# Nanobody design against a Klebsiella efflux permease

The target was the efflux RND transporter permease subunit from Klebsiella.

Target sequence: PNIAQTQVKLIPKAPGMTPEEVESRVITPIEQEMLGIPNQAILRSAAKYAIADITIDFTDGTDIYWARQQVAERLSGVMGDLP

Starting nanobody, numbered sequentially along the chain: QVQLVESGGGLVQAGDSLRLSCAASGRTLDDYTVAWFRQAPGKEREFVAAIIWSDDRKYYADSVRGRFTISKDNAKNTVNLRMNSLKSEDTAIYYCAARESSPRTITFRPEHYQYWGQGTQVTVSS

Modelled complex:
């Protein structure tokens, strides 16, 4: 059977924002902050009305608890800049 | 089916600016993500910047953010990398690479890119 890939998902809420606003004001700042995390393979996102869906896939063998900690640390550093 | 040719490399002094171009032929880049990678002597290829052609979303490695700008030119079917405030650490062979886009997806691994140029040398002397 396939081994599940290490993946961290973020689902930020953005009340009242159009998908264009969610992309520019929520997704882009978060994505830029995440780019420094080692062992990333793929960064995916979707902007929806009032909500963002951001997924970070890590390389095979990456510890999920380490990956979640890395994402949490970077997210805390950017949260003050988000609307 | 996509052929990529880089140009614009050269020898420059620290602090200078340089503009790299990646011209595509065979197919238009409408459905592609284009990225620049670089490889310094003795190191693995590292991600520099990427642009998703269809929505013009741009991504930069931490080491170049604020100094490099990636852009596209629809009429010329090219992707450009403007490199400002160059440092000796930026010395490398710069490769243009392309892959078929998945919506709002960016990948940082060279093996995920299907098409590659031959590379252009950028040398920054102090």
């Amino acid at each position: 059977p396939n081994i599940a890939q290490t993946q961290v998902k973020l689902i930020p809420k953005a009340p009242g924002m159009t998908p264009e606003e969610v992309e520019s004001r929520v997704i882009t700042p978060i994505e830029q902050e995440m780019l420094g995390i080692p062992n990333q393979a793929i960064l995916r996102s979707a902007a929806k009305y009032a909500i963002a869906d951001i997924t970070i896939d890590f390389t095979d063998g990456t510890d999920i608890y380490w990956a979640r900690q890395q994402v949490a640390e970077r997210l805390s550093g950017v949260m003050g800049d988000l609307p | 089916q996509v052929q990529l040719v880089e140009s614009g490399g050269g020898l420059v002094q620290a602090g200078d600016s340089l503009r790299l171009s990646c011209a595509a032929s065979g197919r238009t880049l409408d459905d592609y993500t284009v990225a620049w990678f670089r490889q310094a002597p003795g190191k693995e290829r590292e991600f520099v910047a990427a642009i998703i052609w269809s929505d013009d979303r741009k991504y930069y490695a931490d080491s170049v953010r604020g100094r490099f700008t990636i852009s596209k030119d629809n009429a010329k079917n090219t992707v450009n990398l403007r490199m400002n405030s160059l440092k000796s650490e930026d010395t490398a062979i710069y490769y243009c690479a392309a892959r078929e886009s998945s919506p709002r997806t960016i990948t940082f691994r060279p093996e995920h890119y299907q098409y590659w140029g031959q590379g252009t040398q950028v040398t920054v002397s102090s």

All structures and binding outcomes here were computed rather than measured.

## The CDR2 and CDR3 loops

The nanobody changes R57P in CDR2 and R104S in CDR3 together seemed, in the prediction, to hurt binding. Both removed a positive charge, but neither this mutant nor the starting design could be placed reliably on the target, so no contact explained the loss. The starting design remained the current lead.

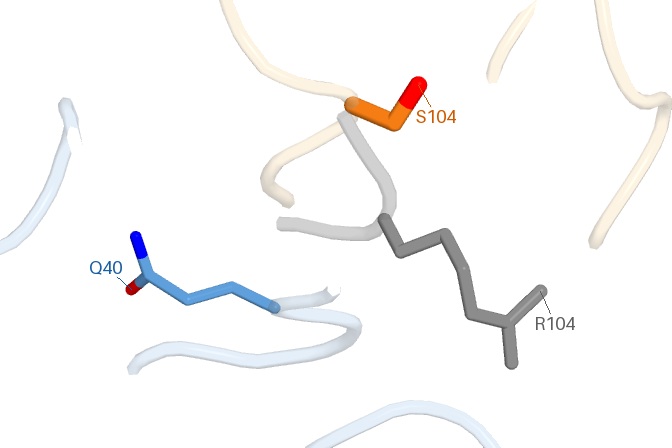
R104S near target Gln40, with the old binder laid onto the new pose, the old side chain gray, the new one orange and target residues blue. Throughout, dashed lines are the polar contacts of just the one model drawn; the description keeps to bonds found in a majority of the models.

Versus the current lead, T105I with T107L was predicted to bind worse. Making these CDR3 threonines hydrophobic left the docking just as uncertain.

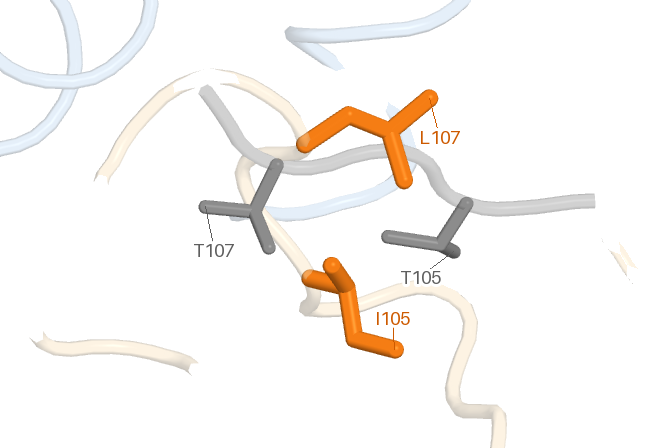
T105I and T107L, with the old binder laid onto the new pose and no target residue close enough to draw.

With Q114E engineered into CDR3, the nanobody was expected to be about as good a partner as before. Its placement stayed unresolved.

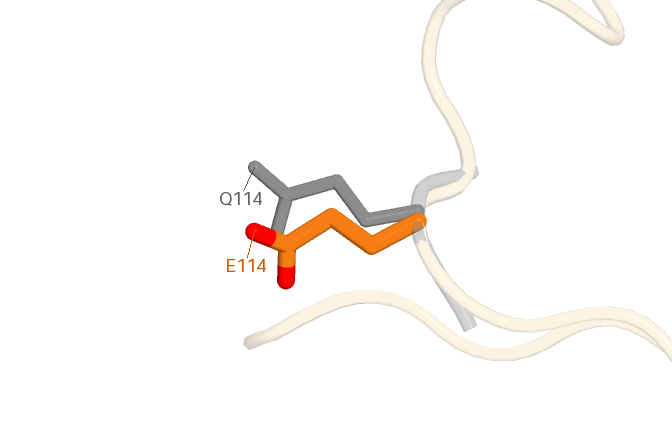
Q114E, with no target residue close enough to draw.

With T105Q, the modelled complex seemed about as tightly bound. This mutant did settle into a pose, with Gln105 against target Ile42 and Arg44, but it was not kept.

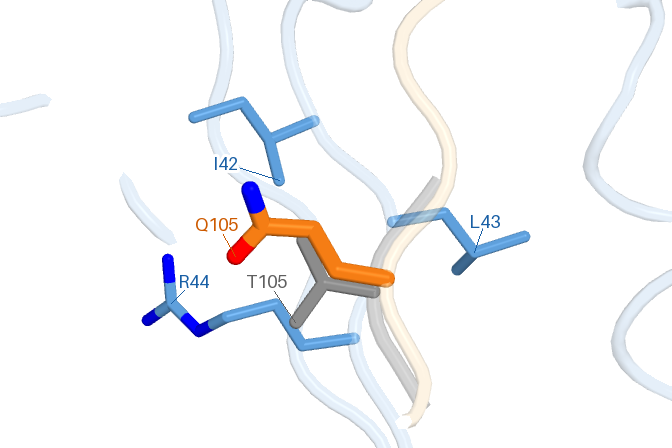
T105Q with target Ile42, Leu43 and Arg44.

Modelling suggested that, upon Y59F in CDR2 and I106L in CDR3, the nanobody lost affinity. One change removed a hydroxyl and the other moved a side-chain branch, and without a dependable pose I could blame neither.

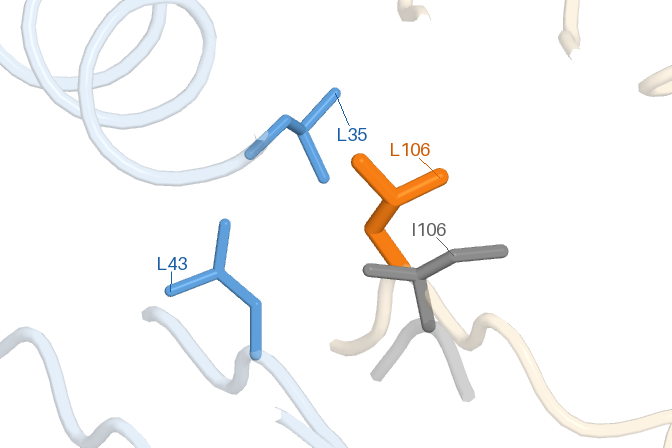
I106L with target Leu35 and Leu43.

Here Y59F combined with R104N lowered predicted binding. The mutant gave up a hydroxyl and a positive charge, and again had no interpretable contacts.

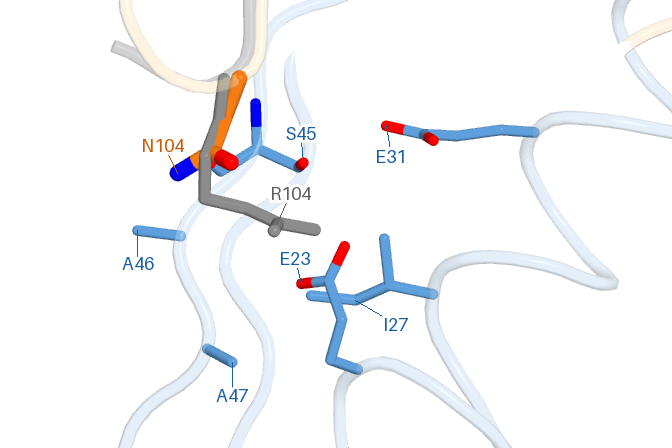
R104N with target Glu23, Ile27, Glu31 and Ser45 through Ala47.

Pairing Y59F with T105Y also appeared to hurt computed binding, and the orientation remained unclear. Y59F was common to these losses, though always with another change. The starting design was still the current lead.

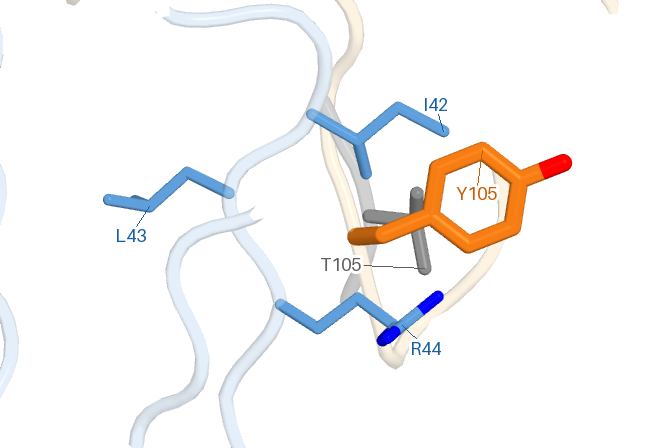
T105Y with target Ile42, Leu43 and Arg44.

## Around positions 58 and 108

Compared with the current lead, T107K with F108L was predicted to bind far better, and this mutant took its place. The previously uncertain CDR3 now lay along a target strand. Lys107 rested on target Ile42, presumably through its aliphatic stem. Leu108 nestled against target Leu35, Gln40 and Ala41 and made a main-chain hydrogen bond with Ala41. Leucine suits such a largely nonpolar patch, but the changes came together and had to share the credit.

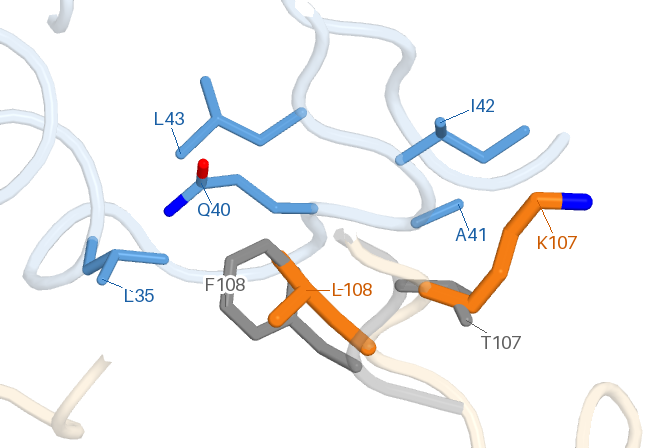
F108L and T107K with target Leu35 and Gln40 through Leu43.

Given K58Y in CDR2 and the reversion L108F, the nanobody was expected to be a far looser partner. Position 58 kept its backbone hydrogen bond to target Gln32. Phe108 kept the leucine's contacts and also reached target Ile42 and Leu43. Elsewhere, however, nanobody Arg57 stopped packing against target Glu23, and nanobody Arg104 lost a hydrogen bond to target Ser45. I inferred that the ring might be too bulky to let the loops seat properly, although K58Y could have contributed. The current lead stood.

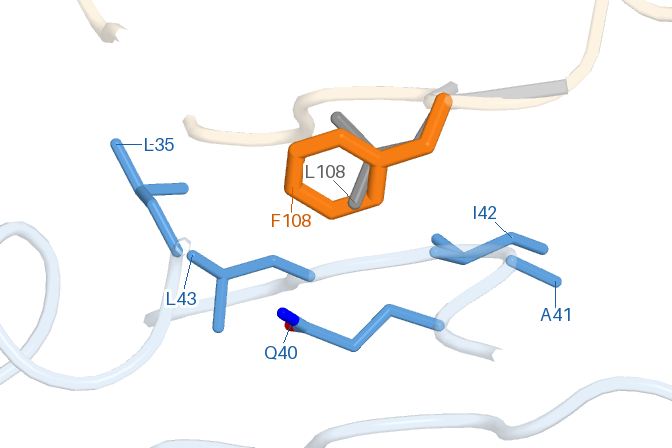
L108F with target Leu35 and Gln40 through Leu43.

## Positions 57, 59 and 106

With R57F alone, the predicted complex seemed more loosely bound. Arg57 had lain against target Glu23 and formed salt bridges with it and Glu31, both helical residues. Phenylalanine could not pair with these carboxylates, and the nanobody adopted a different pose, with Phe57 on target Ala41 and Ile42. The arginine was retained, and its charge pairing probably helped fix the orientation.

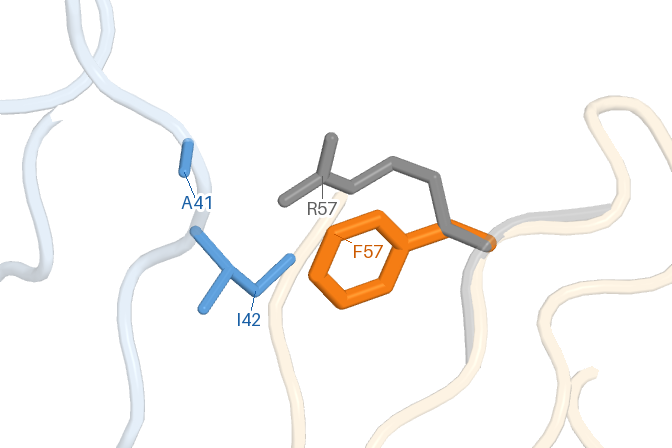
R57F with target Ala41 and Ile42, the old binder laid onto the new pose.

Modelling suggested that, upon I106L alone, the nanobody gained affinity, making this mutant the current lead. Both isoleucine and leucine packed against target Leu43 and paired with its backbone, so the contacts did not explain the gain. Branching farther from the main chain may have eased the fit. The same change had been part of a predicted loss earlier, alongside Y59F and before positions 107 and 108 were altered.

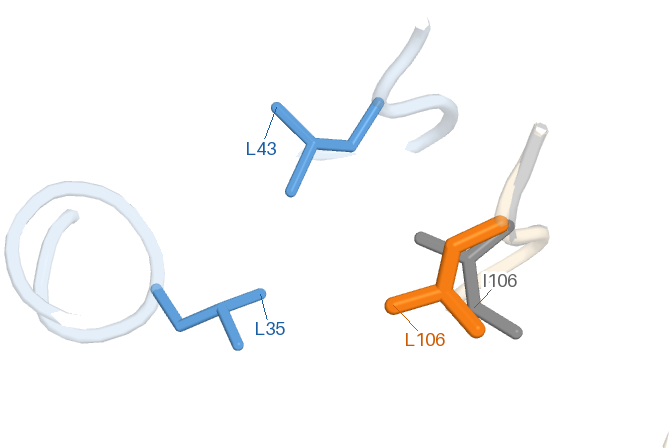
I106L with target Leu35 and Leu43.

Here Y59F with L106F lowered computed binding. Nanobody Tyr59 had hydrogen-bonded to target Glu31 and touched Glu31, Leu35 and Leu43. Phe59, lacking a donor, lost that bond and lay against target Gln32 and Leu35. Phe106 kept its hold on target Leu43 and added Leu35.

Nanobody Arg104 gained a salt bridge to target Glu31, but Arg57 lost its packing and salt bridge with target Glu23, and framework Arg65 no longer packed against target Gln32. The missing hydroxyl, the larger residue at 106, or both could have disturbed the helical side of the site. Neither change was kept.

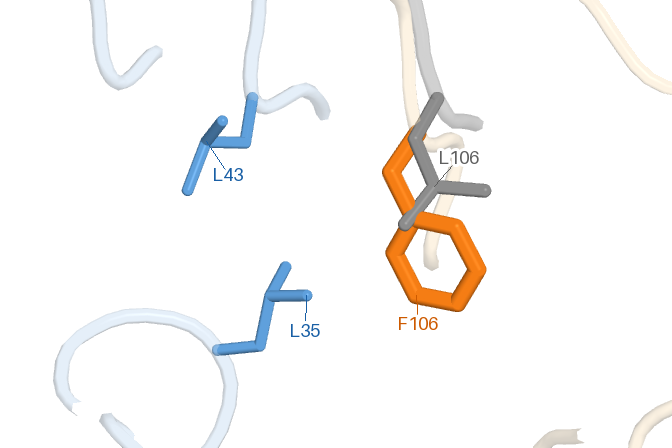
L106F with target Leu35 and Leu43.

## The flanks of CDR3, and CDR1

On the current lead, Q114E seemed not to matter for predicted binding. Neither glutamine nor glutamate made lasting contact with the target. Nanobody Arg104 lost a hydrogen bond to the backbone of target Ser45, at no evident cost, and the change was set aside.

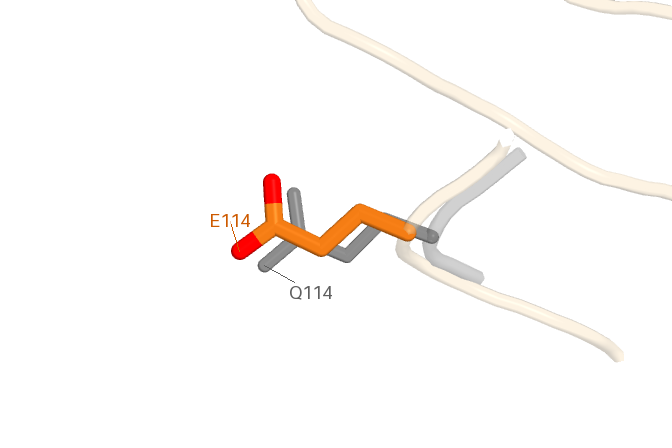
Q114E, with no target residue within drawing range.

Against the current lead, S102E with R104G was predicted to bind better, and both changes were carried forward. Position 102 had no persistent target contact as either residue. Arg104 had made a salt bridge with target Glu23 and several interactions with Ser45, of which Gly104 retained only the main-chain hydrogen bond.

The lost contacts did not explain an improvement. Glycine may have let the loop bend more comfortably against the strand, but S102E could also have helped. Serine and asparagine at 104 had appeared in weaker mutants, with other changes and no settled pose, so removing the arginine was no general recipe.

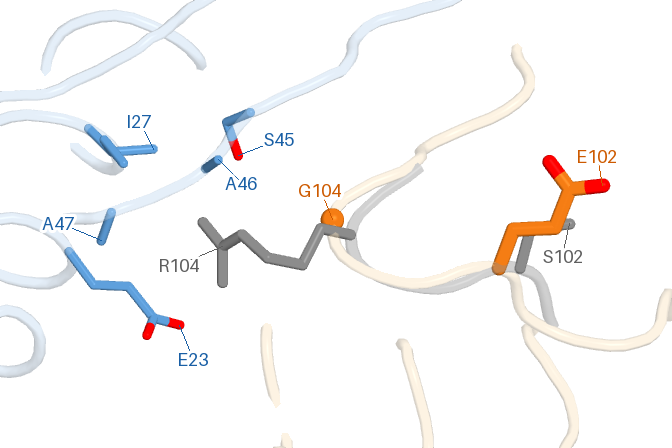
R104G and S102E with target Glu23, Ile27 and Ser45 through Ala47.

Carrying D30S in CDR1 along with Q114E, the nanobody was expected to be an essentially unchanged partner. Neither position engaged the target before or after, and the current lead stayed.

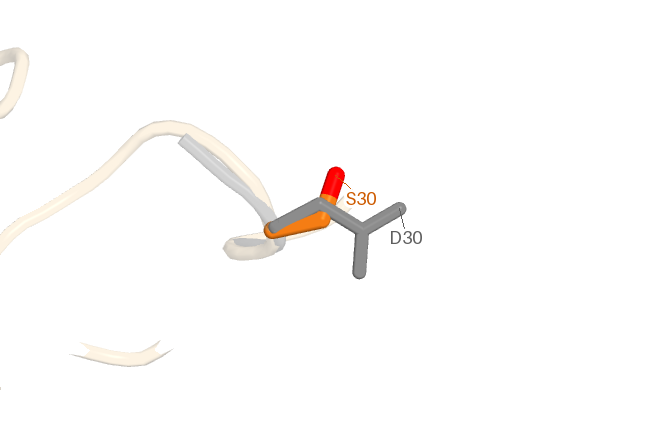
D30S, with no target residue close enough to draw.

With D30S alone, the modelled complex seemed about as tightly bound. Serine, like aspartate, found no stable partner on the target, so opposing effects were unlikely to have been hidden in the double mutant. It was not adopted.

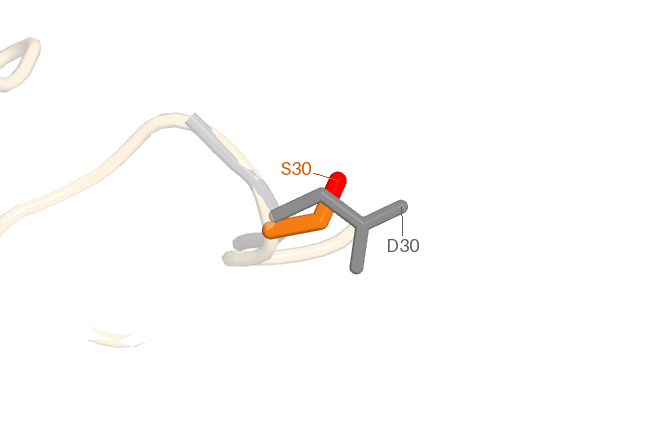
D30S by itself, with no target residue within drawing range.

## CDR2 and the middle of CDR3

Modelling suggested that, upon R57E and T105Q, the nanobody lost a great deal of affinity. The salt bridges from Arg57 to target Glu23 and Glu31 vanished, and Glu57 only grazed target Thr28. Thr105 had rested on target Arg44, whereas Gln105 merely brushed Ile42, Leu43 and Arg44. Nanobody Tyr59 also stopped packing against target Glu31, and Asp55 was no longer near the like charge of target Glu23.

I suspected mainly the charge reversal beside the target's glutamates, since R57F alone had also been unfavorable and T105Q had been neutral in the starting design. This pair could not establish that, and both changes were dropped.

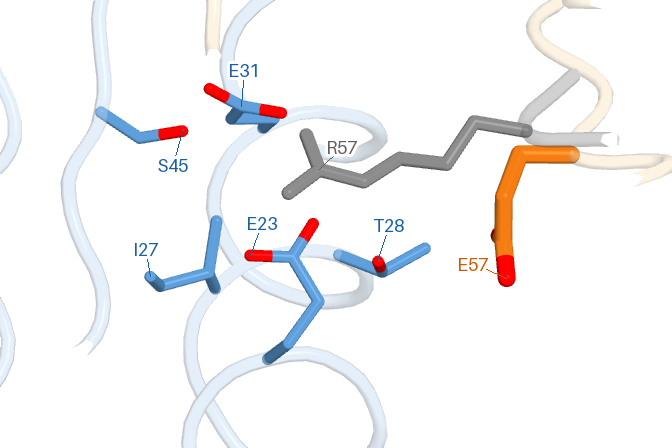
R57E with target Glu23, Ile27, Thr28, Glu31 and Ser45.

Here D30S with S101A in CDR3 kept predicted binding roughly steady. Neither site held a regular contact with the target in either form, and the current lead was unchanged.

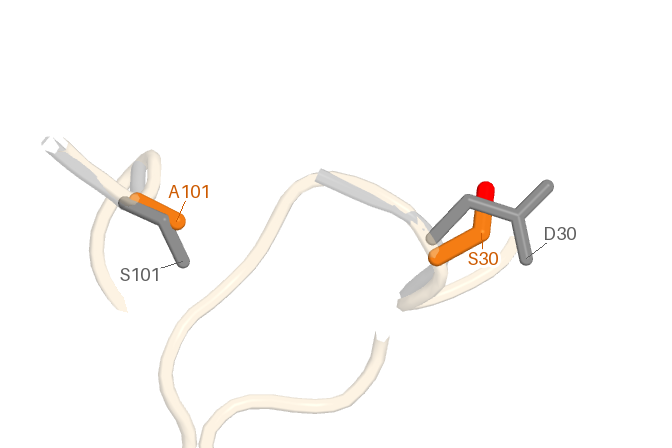
D30S and S101A, with no target residue close enough to draw.

The CDR2 changes D55E and Y59W seemed to help computed binding, and the mutant became the current lead. Asp55 had sat close to target Glu23, whereas Glu55 made no sustained contact, which may have relieved repulsion. Trp59 no longer packed against target Glu31 but kept the hydrogen bond to it, presumably through the indole NH, and still lay on target Leu35. Nanobody Arg57 gained a hydrogen bond to target Ser45.

Tryptophan, like tyrosine and unlike phenylalanine, offers a donor on an aromatic ring. That fitted the pattern at position 59, although neither change was tested alone.

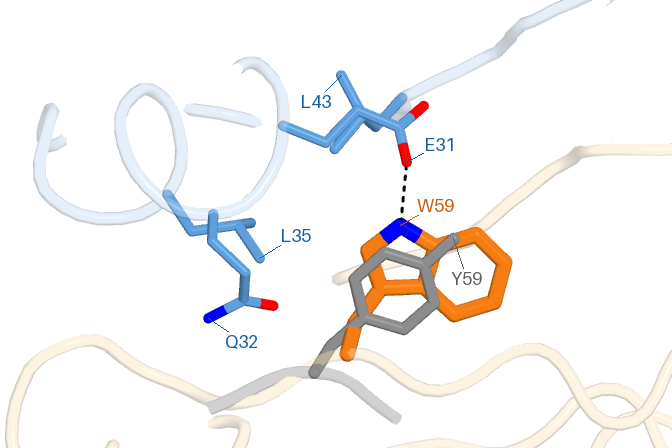
Y59W with target Glu31, Gln32, Leu35 and Leu43.

## The whole interface

That mutant was the best overall, carrying D55E, Y59W, S102E, R104G, I106L, T107K and F108L. It had a confidently modelled interface and was predicted to bind far better than the starting design.

Final nanobody: QVQLVESGGGLVQAGDSLRLSCAASGRTLDDYTVAWFRQAPGKEREFVAAIIWSEDRKWYADSVRGRFTISKDNAKNTVNLRMNSLKSEDTAIYYCAARESEPGTLKLRPEHYQYWGQGTQVTVSS

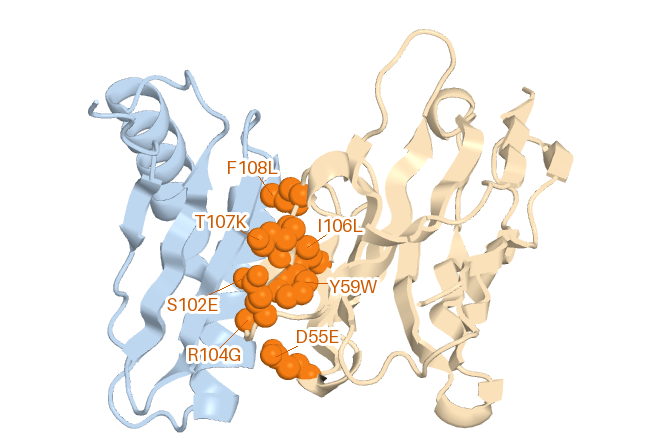
The whole final complex, with the target pale blue, the binder pale orange and side chains that differ from the start as orange spheres.

The predictions favored a CDR3 running along the target strand, with main-chain hydrogen bonds from nanobody residues 104, 106 and 108 to target Ser45, Leu43 and Ala41. They favored leucines at 106 and 108 against the nonpolar surface of target Leu35, Ala41 and Leu43. Glycine at 104 and lysine at 107 belonged to the preferred combination, though neither was isolated. Nanobody Thr105 covered target Arg44, Arg109 and His112 met target Ala41, and Arg109 also reached target Thr59.

On the acidic helical face, the predictions favored arginine at nanobody position 57 for target Glu23 and Glu31, and an aromatic hydrogen-bond donor at 59 for target Glu31 and Leu35. The framework contributed too, although it was never varied: Tyr60 bonded through its backbone to target Gln32, Asp62 lay against target Gly36, and Arg65 engaged target Gln32 and Glu33.

The predictions argued against replacing Arg57 and, less directly, against phenylalanine at 59, 106 or 108, even where it touched more of the target. The changes tried at nanobody positions 30, 101 and 114 offered no apparent benefit.